Target, a bacterial DUF3795 domain-containing protein: MQPVLSRCGYRCDLCLAYKPNVEKTPANQQILSDGWFKYFGFRIEAANIVCDGCMGDHLKLIDLACPVRPCVIEKGLQTCAACDEYVCEKLKERMVIFEEVKQRMRNDIPEDDYYYLIQPYENKRRLNYYKLTGEIIK

Starting binder, a 66-residue minibinder: QSRMERLVREFAREAYRLRQAGELNYGIGFFQSKKARIFKRAAEARGLSKEEAEIVLFRAFRRLRQ

In silico complex, binder last:
Amino acid sequence: MQPVLSRCGYRCDLCLAYKPNVEKTPANQQILSDGWFKYFGFRIEAANIVCDGCMGDHLKLIDLACPVRPCVIEKGLQTCAACDEYVCEKLKERMVIFEEVKQRMRNDIPEDDYYYLIQPYENKRRLNYYKLTGEIIK
Amino acid sequence: QSRMERLVREFAREAYRLRQAGELNYGIGFFQSKKARIFKRAAEARGLSKEEAEIVLFRAFRRLRQ
Repeated sequence: MQPVLSRCGYRCDLCLAYKPNVEKTPANQQILSDGWFKYFGFRIEAANIVCDGCMGDHLKLIDLACPVRPCVIEKGLQTCAACDEYVCEKLKERMVIFEEVKQRMRNDIPEDDYYYLIQPYENKRRLNYYKLTGEIIK
Repeated sequence: QSRMERLVREFAREAYRLRQAGELNYGIGFFQSKKARIFKRAAEARGLSKEEAEIVLFRAFRRLRQ
């Protein structure tokens, strides 16, 4: 699957809620319901965890209140990386920094939990690299 | 009961109030937001460390189930 970089810098193709990923592995729904609650305090019932992705046209989205997506679209941009106001307060409402997740958990984060539950949402790190190189990393 | 436990309950009540008023834009990444920083500064003003403020806020928002 090709990388799917969202407007805020998430990797939709790595997200367990992404519709192709749920269709391939339906167990992802429960894993993500529990994992989002564990790491972000955010609970959606597993049966409702499916998402068409931020870049799609026929949108079932999980994050209906996202401030980033409508802003980026209105400005005619693909991602926040191209915005003159990069790392604005809107982006900060959806920004994940792994070191801060580690800090509030007070324990080492299992490698599988990082890979499935944190890495897809590490947008600032990914967008910073994309701004410098034009390449989309994990 | 500890100071942290009292603050967890206080912050949960305030977070609930904000949600009911439509003033809470909670999602993945919320903890970098301006509202989160306001909560954390309030915890620090009560004598908590930065780490304790993170934990208190996180625990408060976990109580804020749908």

The site on the target combines an aromatic patch (Tyr10, Trp36, Phe37, Tyr39, Phe40, Phe42, Tyr121) with a largely charged stretch from Glu89 to Arg106. The binder meets it mainly through a loop spanning positions 25 to 33 and one face of helix 3. All structures and binding effects here are computed predictions, not measurements.

## Trial 1: Phe30Asn, Phe31Asp

With Phe30Asn and Phe31Asp, the variant ranks far lower than the starting design, which remains the incumbent. In the binder's loop, Phe31 rests against target Arg104, while Phe30 only grazes target Glu93. The variant has no reliable pose. Losing nonpolar surface is a plausible cause, but the two mutations cannot be separated.

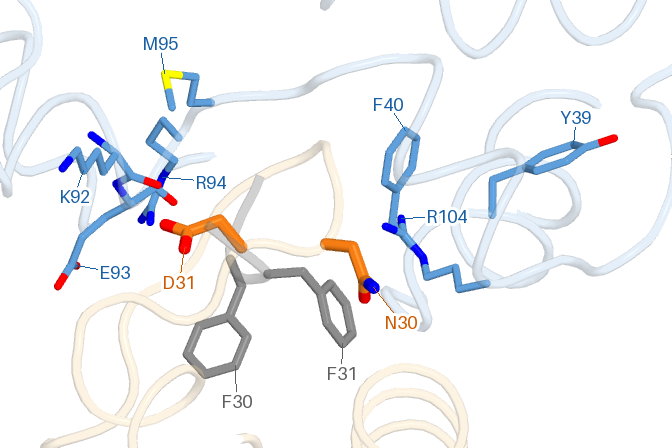
Phe30Asn and Phe31Asp near target Phe40, Glu93 and Arg104, with old side chains gray, new ones orange and target residues blue. Here and below, any dashes link polar atoms that lie close in one sampled model; the text goes by what most predictions agree on, which may be fewer bonds.

## Trial 2: Tyr26Gln, Arg62Gln

Tyr26Gln and Arg62Gln increase predicted affinity, and both are carried forward. Loop residue 26 gives up a hydrogen bond to the target's Phe40 backbone and most of its packing. On helix 3, Gln62 still lies against target Phe37, and its amide adds a hydrogen bond to that residue's backbone. Elsewhere, binder Asn25 bonds to target Glu93, binder Gly29 bonds to the target's Met95 backbone, and binder Phe31 reaches target Phe40, suggesting a better-seated loop.

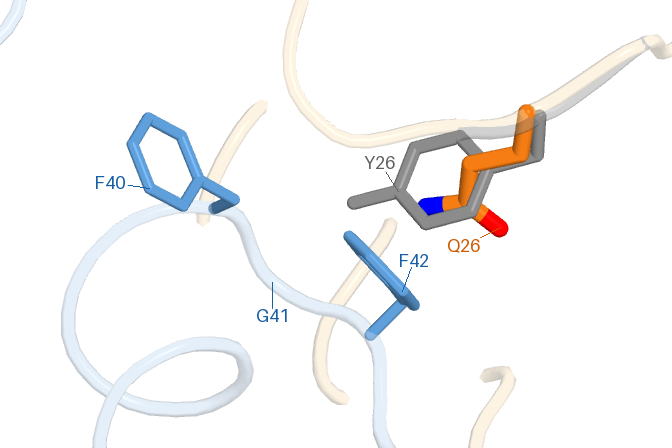
Tyr26Gln beside target Phe40, Gly41 and Phe42.

## Trial 3: Gln26Phe, Ile28Phe

Gln26Phe with Ile28Phe comes out far behind the incumbent in the prediction. Binder Ile28 nestles among target Trp36, Phe40, Phe42 and Tyr121. Phe28 keeps these and adds target Tyr10, while Phe26 makes little contact. However, binder Asn25 and Gly29 lose their backbone hydrogen bonds, so the added bulk may displace the loop.

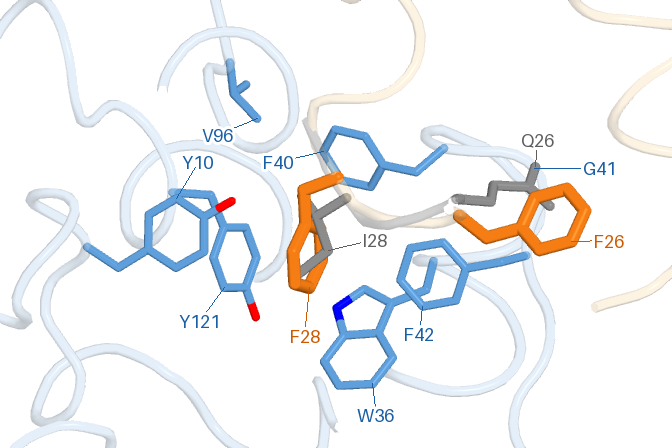
Gln26Phe and Ile28Phe among target Tyr10, Trp36, Phe40, Phe42 and Tyr121.

## Trial 4: Gly27Ile, Glu54Gln

For Gly27Ile plus Glu54Gln, predicted binding is weaker. Ile27 adds loop packing against target Phe42, Asp63 and Arg94. On helix 3, Gln54 removes a negative charge near target Glu100 and bonds to target Gln103. Binder Asn25, though, loses its bonds to target Ala65 and Glu93, perhaps because a branched residue cannot adopt the backbone shape glycine allows.

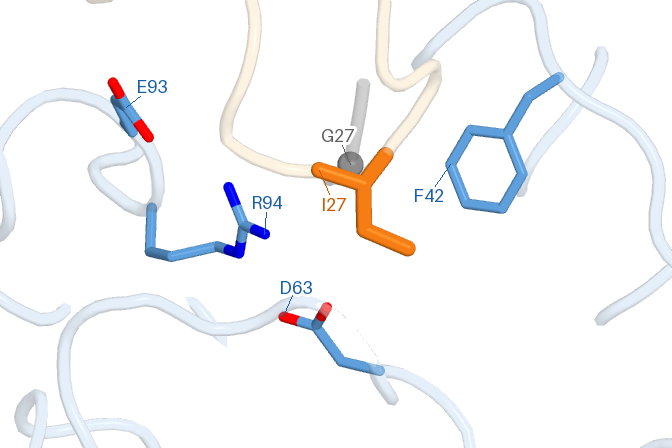
Gly27Ile beside target Phe42, Asp63 and Arg94.

## Trial 5: Phe31Asn, Ile55His

Phe31Asn and Ile55His sharply decrease predicted affinity. In the incumbent, Phe31 contacts target Phe40 and Arg104, and Ile55 on helix 3 leans on target Arg104 and Arg106. The variant cannot be placed with confidence. Arginine offers a flat face and a hydrocarbon stem, which the more polar replacements may cover poorly.

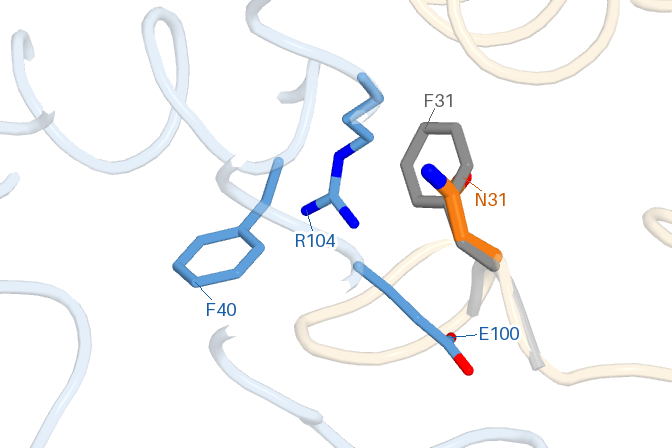
Phe31Asn near target Phe40, Glu100 and Arg104.

## Trial 6: Ile28Phe, Gln32Phe

The loop pair Ile28Phe and Gln32Phe ranks far lower. Binder Gln32 lies along target Lys92, Met95 and Ile97 and hydrogen-bonds to target Glu100. A phenyl ring cannot make that bond, and two new rings may crowd the loop, although there is no dependable pose to confirm this.

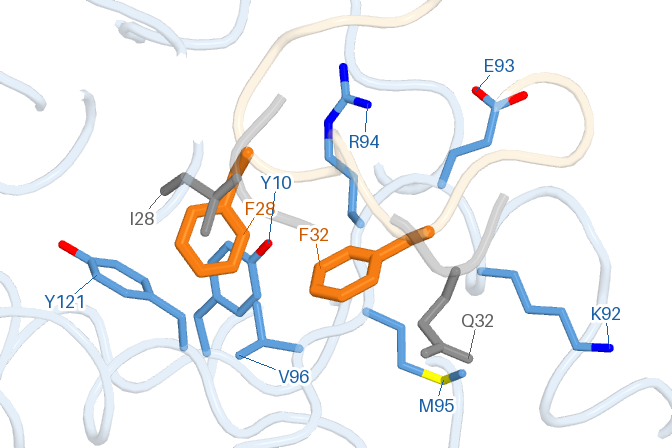
Ile28Phe and Gln32Phe near target Tyr10, Lys92, Met95 and Tyr121.

## Trial 7: Gln26Phe, Glu54Asp

After Gln26Phe and Glu54Asp, predicted affinity is lower. Phe26 gains packing against target Phe42, but the shorter Asp54 hardly reaches target Arg104, which Glu54 lies against. Binder Ile55 also loses that arginine, and two loop backbone bonds disappear. The new ring contact apparently does not offset these losses.

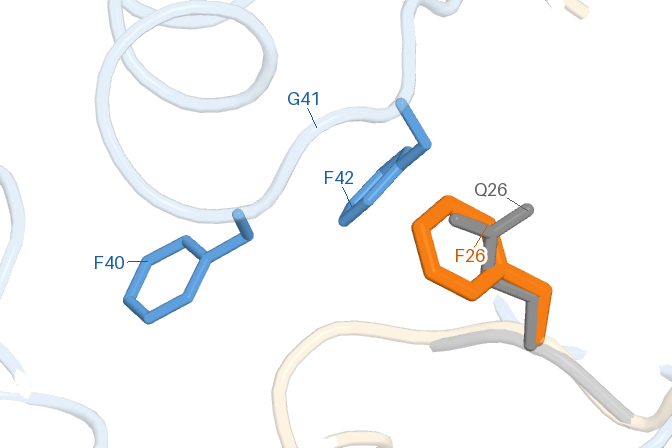
Gln26Phe beside target Phe40, Gly41 and Phe42.

## Trial 8: Gln32Leu, Glu52Gln

Gln32Leu and Glu52Gln make predicted binding much weaker. No trustworthy pose emerges. Glu52 on helix 3 only brushes target Arg106, so suspicion falls on Leu32, which is close to glutamine in size but cannot bond to target Glu100. Neither mutation is tested alone.

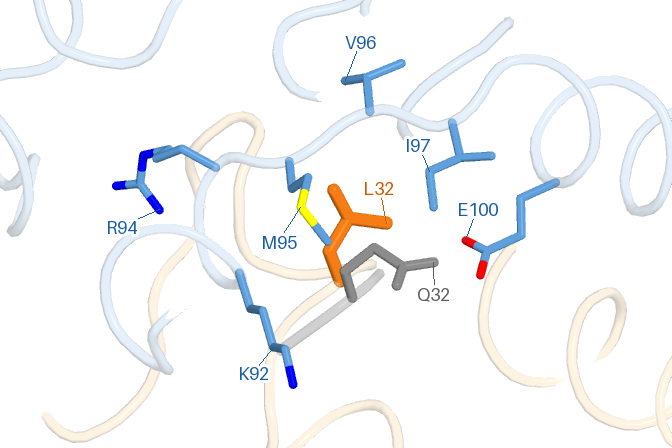
Gln32Leu near target Lys92, Met95, Ile97 and Glu100.

## Trial 9: Gln26Glu, Phe58Tyr

Combining Gln26Glu with Phe58Tyr puts the variant far behind in the prediction. Phe58 on helix 3 spans target residues Lys38 to Gly41, Arg104 and Met105. Tyr58 bonds to the target's Lys38 backbone but keeps only the Arg104 and Met105 packing, suggesting that accommodating the hydroxyl shifts the ring. Glu26 stays peripheral, and two loop backbone bonds are lost.

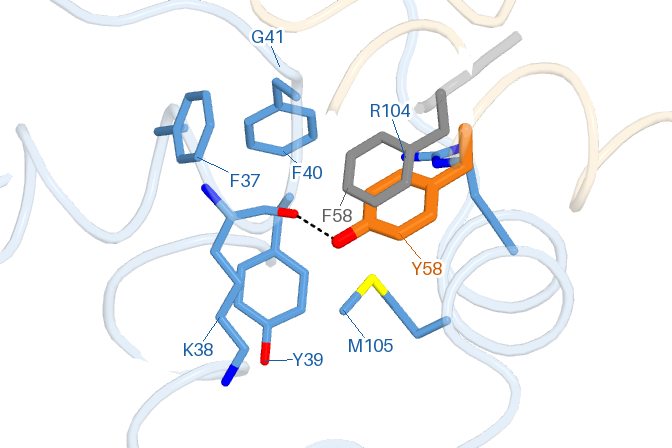
Phe58Tyr among target Lys38, Tyr39, Phe40, Arg104 and Met105.

## Trial 10: Arg19Gln, Ile28Phe

Arg19Gln with Ile28Phe ranks lower than the incumbent. Position 19 on helix 1 has no lasting target contact with either side chain. Phe28 again adds target Tyr10, and the loop again loses backbone bonds to target Arg94 and Met95. This points to an oversized ring, though an indirect effect of Gln19 remains possible.

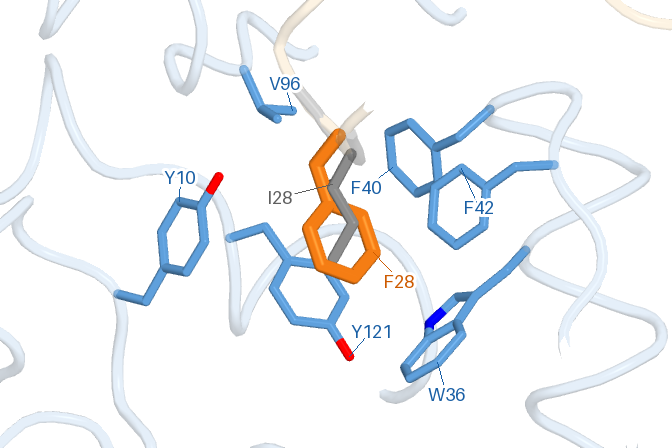
Ile28Phe among target Tyr10, Trp36, Phe40, Phe42 and Tyr121.

## Trial 11: Asn25Gln, Phe61Met

Asn25Gln with Phe61Met ranks higher and becomes the incumbent. Binder Asn25 hydrogen-bonds to target Ala65, Glu93 and Arg94, whereas Gln25 only skims the surface. On helix 3, Met61 largely gives up the ring's contact with target Gly41. Binder Lys34 gains a backbone bond to target Glu93, but binder Gly29 and Ser33 lose their backbone bonds. The contacts do not explain the gain, and they caution against blaming earlier setbacks on lost loop bonds alone.

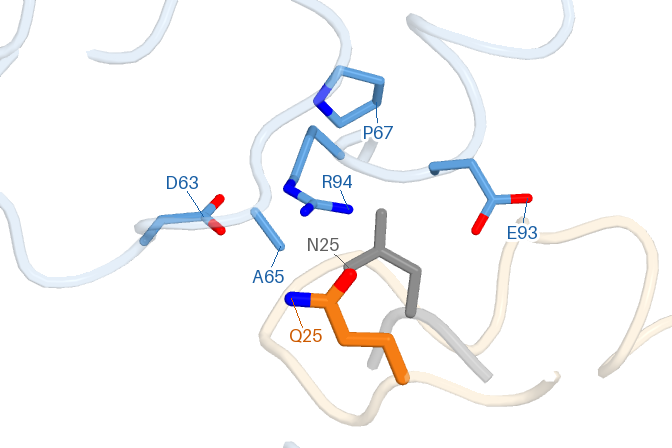
Asn25Gln near target Asp63, Ala65, Glu93 and Arg94.

## Trial 12: Ile28Trp, Gln62Tyr

With Ile28Trp and Gln62Tyr, predicted affinity decreases steeply. Ile28 sits in the target's aromatic patch, and Gln62 bonds to the backbone of target Phe37. Both replacements are much larger, so crowding is a reasonable guess, but the variant's pose is too uncertain to interpret.

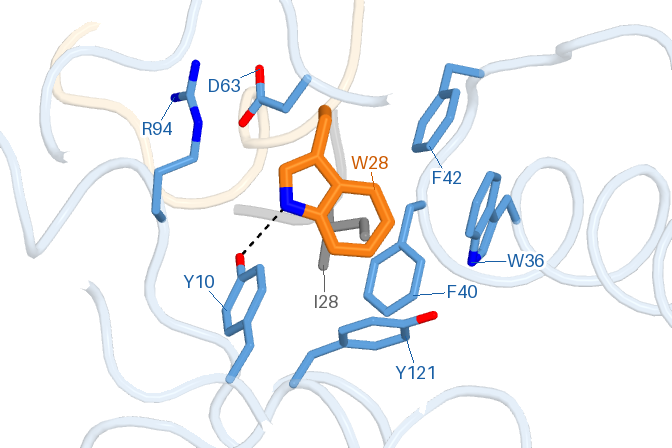
Ile28Trp among target Tyr10, Trp36, Phe40, Phe42 and Tyr121.

## Trial 13: Gln62His, Arg65Asn

Gln62His and Arg65Asn make predicted binding stronger, and both join the incumbent. His62 bonds to the target backbone at Phe37 and Lys38 and lies against target Phe37 and Gly41. Where Arg65 has no stable contact, Asn65 touches target Phe37 and Phe42 and bonds to the target's Gly41 backbone. Compact polar groups at this end of helix 3 seem to suit the exposed backbone, despite contacts lost at binder Gln26 and Ile55.

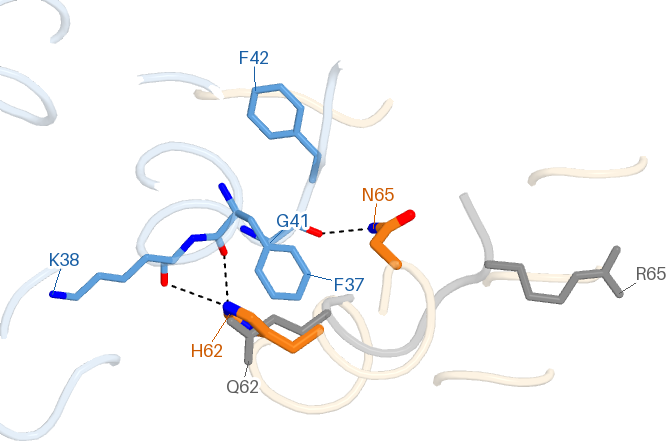
Gln62His and Arg65Asn beside target Phe37, Lys38, Gly41 and Phe42.

## Trial 14: Phe31Ile, Glu51Asp

The variant carrying Phe31Ile and Glu51Asp ranks far lower. Ile31 retains target Arg104 but loses target Phe40, and binder Gln32 slips off target Met95. Asp51 on helix 3 keeps its contact with target Gln103 and adds a hydrogen bond to it. The missing ring is the likelier cause, suggesting that hydrophobicity alone is insufficient at position 31.

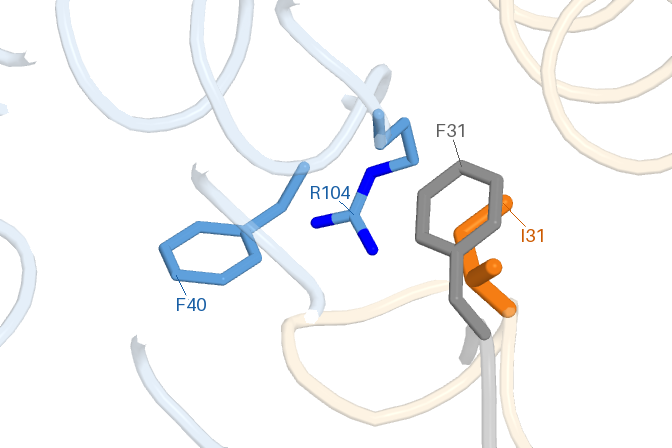
Phe31Ile beside target Phe40 and Arg104.

## Trial 15: Phe31Leu, Phe58Tyr

For Phe31Leu plus Phe58Tyr, predicted affinity is much lower. Leu31 also falls short of target Phe40. Tyr58 again bonds to the target's Lys38 backbone, now losing target Tyr39 and Met105, and binder His62 loses both its bonds to the target backbone. The hydroxyl may compete with His62, but either mutation could account for the drop.

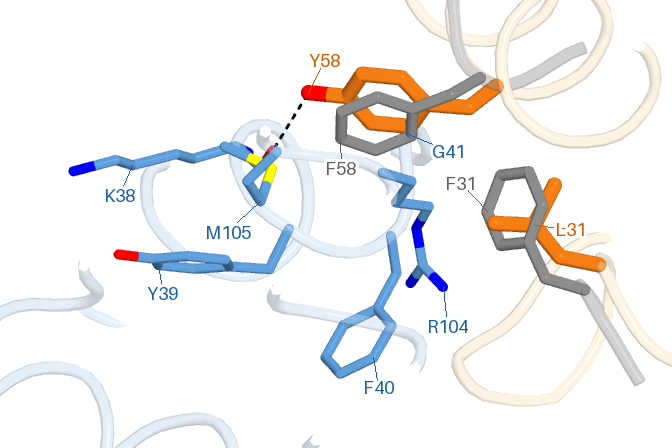
Phe31Leu and Phe58Tyr among target Lys38, Tyr39, Phe40, Arg104 and Met105.

## Trial 16: Ile28Val, Asn65Gln

Ile28Val and Asn65Gln come out far behind in the prediction. Val28 touches target Tyr10, Trp36, Phe40 and Tyr121 but, one carbon smaller, misses Phe42. Gln65, one carbon longer, keeps its packing but loses the bond to target Gly41. Binder Lys34 also loses its backbone bond. Side-chain length may matter at both mutated positions.

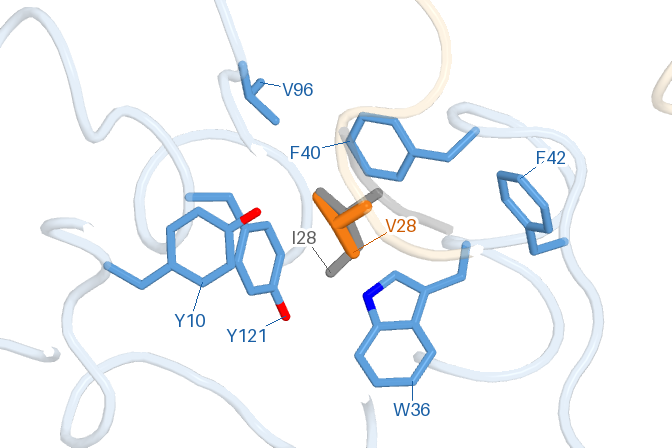
Ile28Val among target Tyr10, Trp36, Phe40, Phe42 and Tyr121.

## Trial 17: Gly29Arg, Lys34His

After Gly29Arg and Lys34His, predicted binding is far weaker. Binder Gly29 lies close to target Tyr10 and Lys92 through Met95, and Lys34 on helix 2 bonds through its backbone to target Glu93. The variant yields no reliable pose. Arginine may lack room there, and would bring positive charge near target Lys92 and Arg94.

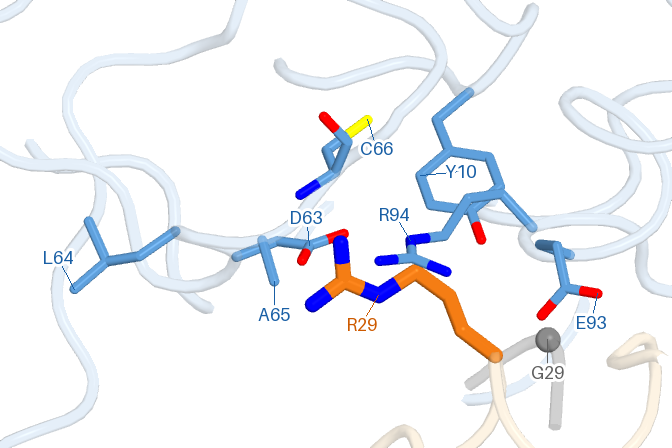
Gly29Arg near target Tyr10, Asp63, Glu93 and Arg94.

## Trial 18: Phe31Glu, Ile55Asp

Phe31Glu and Ile55Asp greatly decrease predicted affinity. Acids might be expected to pair with target Arg104 and Arg106, yet Glu31 and Asp55 scarcely reach them. The original packing against those arginines and target Phe40 is gone. These binder positions appear to need nonpolar surface more than opposite charge.

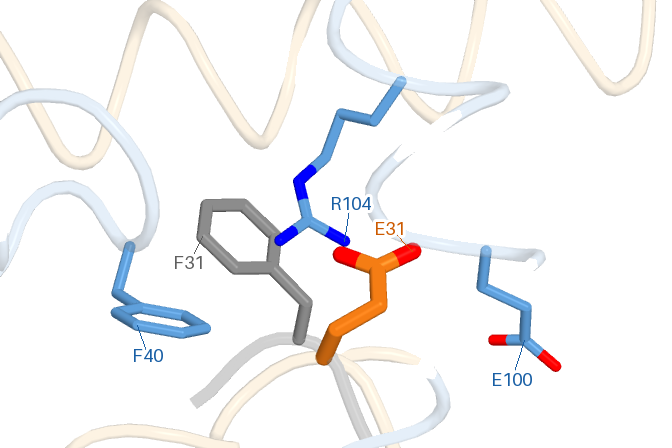
Phe31Glu near target Phe40, Glu100 and Arg104.

## Trial 19: Phe31Gly, Lys34Arg

Phe31Gly with Lys34Arg ranks far lower. Arg34 preserves the backbone bond to target Glu93, while Gly31, having no side chain, loses both target Phe40 and Arg104. Removal of the ring is the more probable cause.

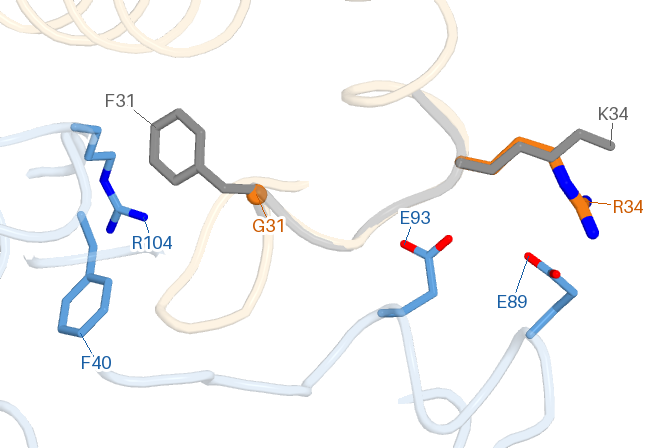
Phe31Gly and Lys34Arg near target Phe40, Glu89, Glu93 and Arg104.

## Overall best

The best design is the trial 13 variant: QSRMERLVREFAREAYRLRQAGELQQGIGFFQSKKARIFKRAAEARGLSKEEAEIVLFRAMHRLNQ

It differs from the start by Asn25Gln, Tyr26Gln, Phe61Met, Arg62His and Arg65Asn. It ranks far higher than the start, and its interface is predicted with confidence.

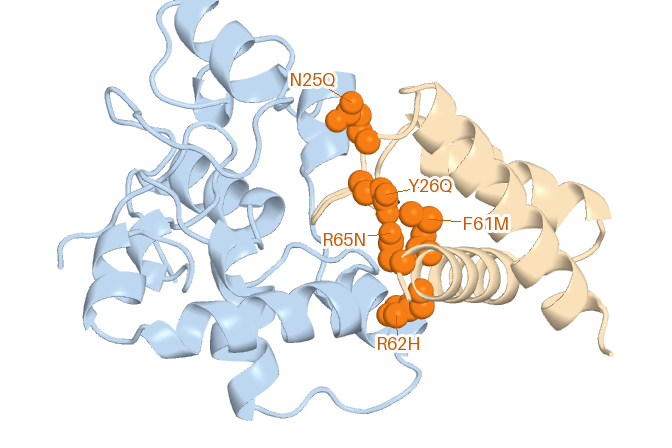
The final complex, with the target pale blue, the binder pale orange and side chains that differ from the start as orange spheres.

## What the target wants

Because mutations come in pairs, preferences at single positions are inferences. The predictions favor a closely fitted nonpolar center on the binder: Ile28 in the target's aromatic patch, Phe31 across target Phe40 and Arg104, and Phe58 against target Tyr39, Arg104 and Met105. Every variant that alters one of these ranks lower.

Around that center, they favor binder Gln32 bonding to target Glu100, nonpolar Ile55 against target Arg106, and His62 and Asn65 bonding to the target backbone at Phe37, Lys38 and Gly41. The best design also has salt bridges from binder Arg37 to target Glu89 and from binder Glu54 to target Arg104. Binder positions 25, 26 and 61 can afford light contact.

The predictions disfavor bulky replacements for binder Gly27 and Gly29, larger or smaller residues at 28, loss of the ring at 31, nonpolar residues at 32, a hydroxyl at 58, and trading nonpolar packing for acids beside the target's arginines.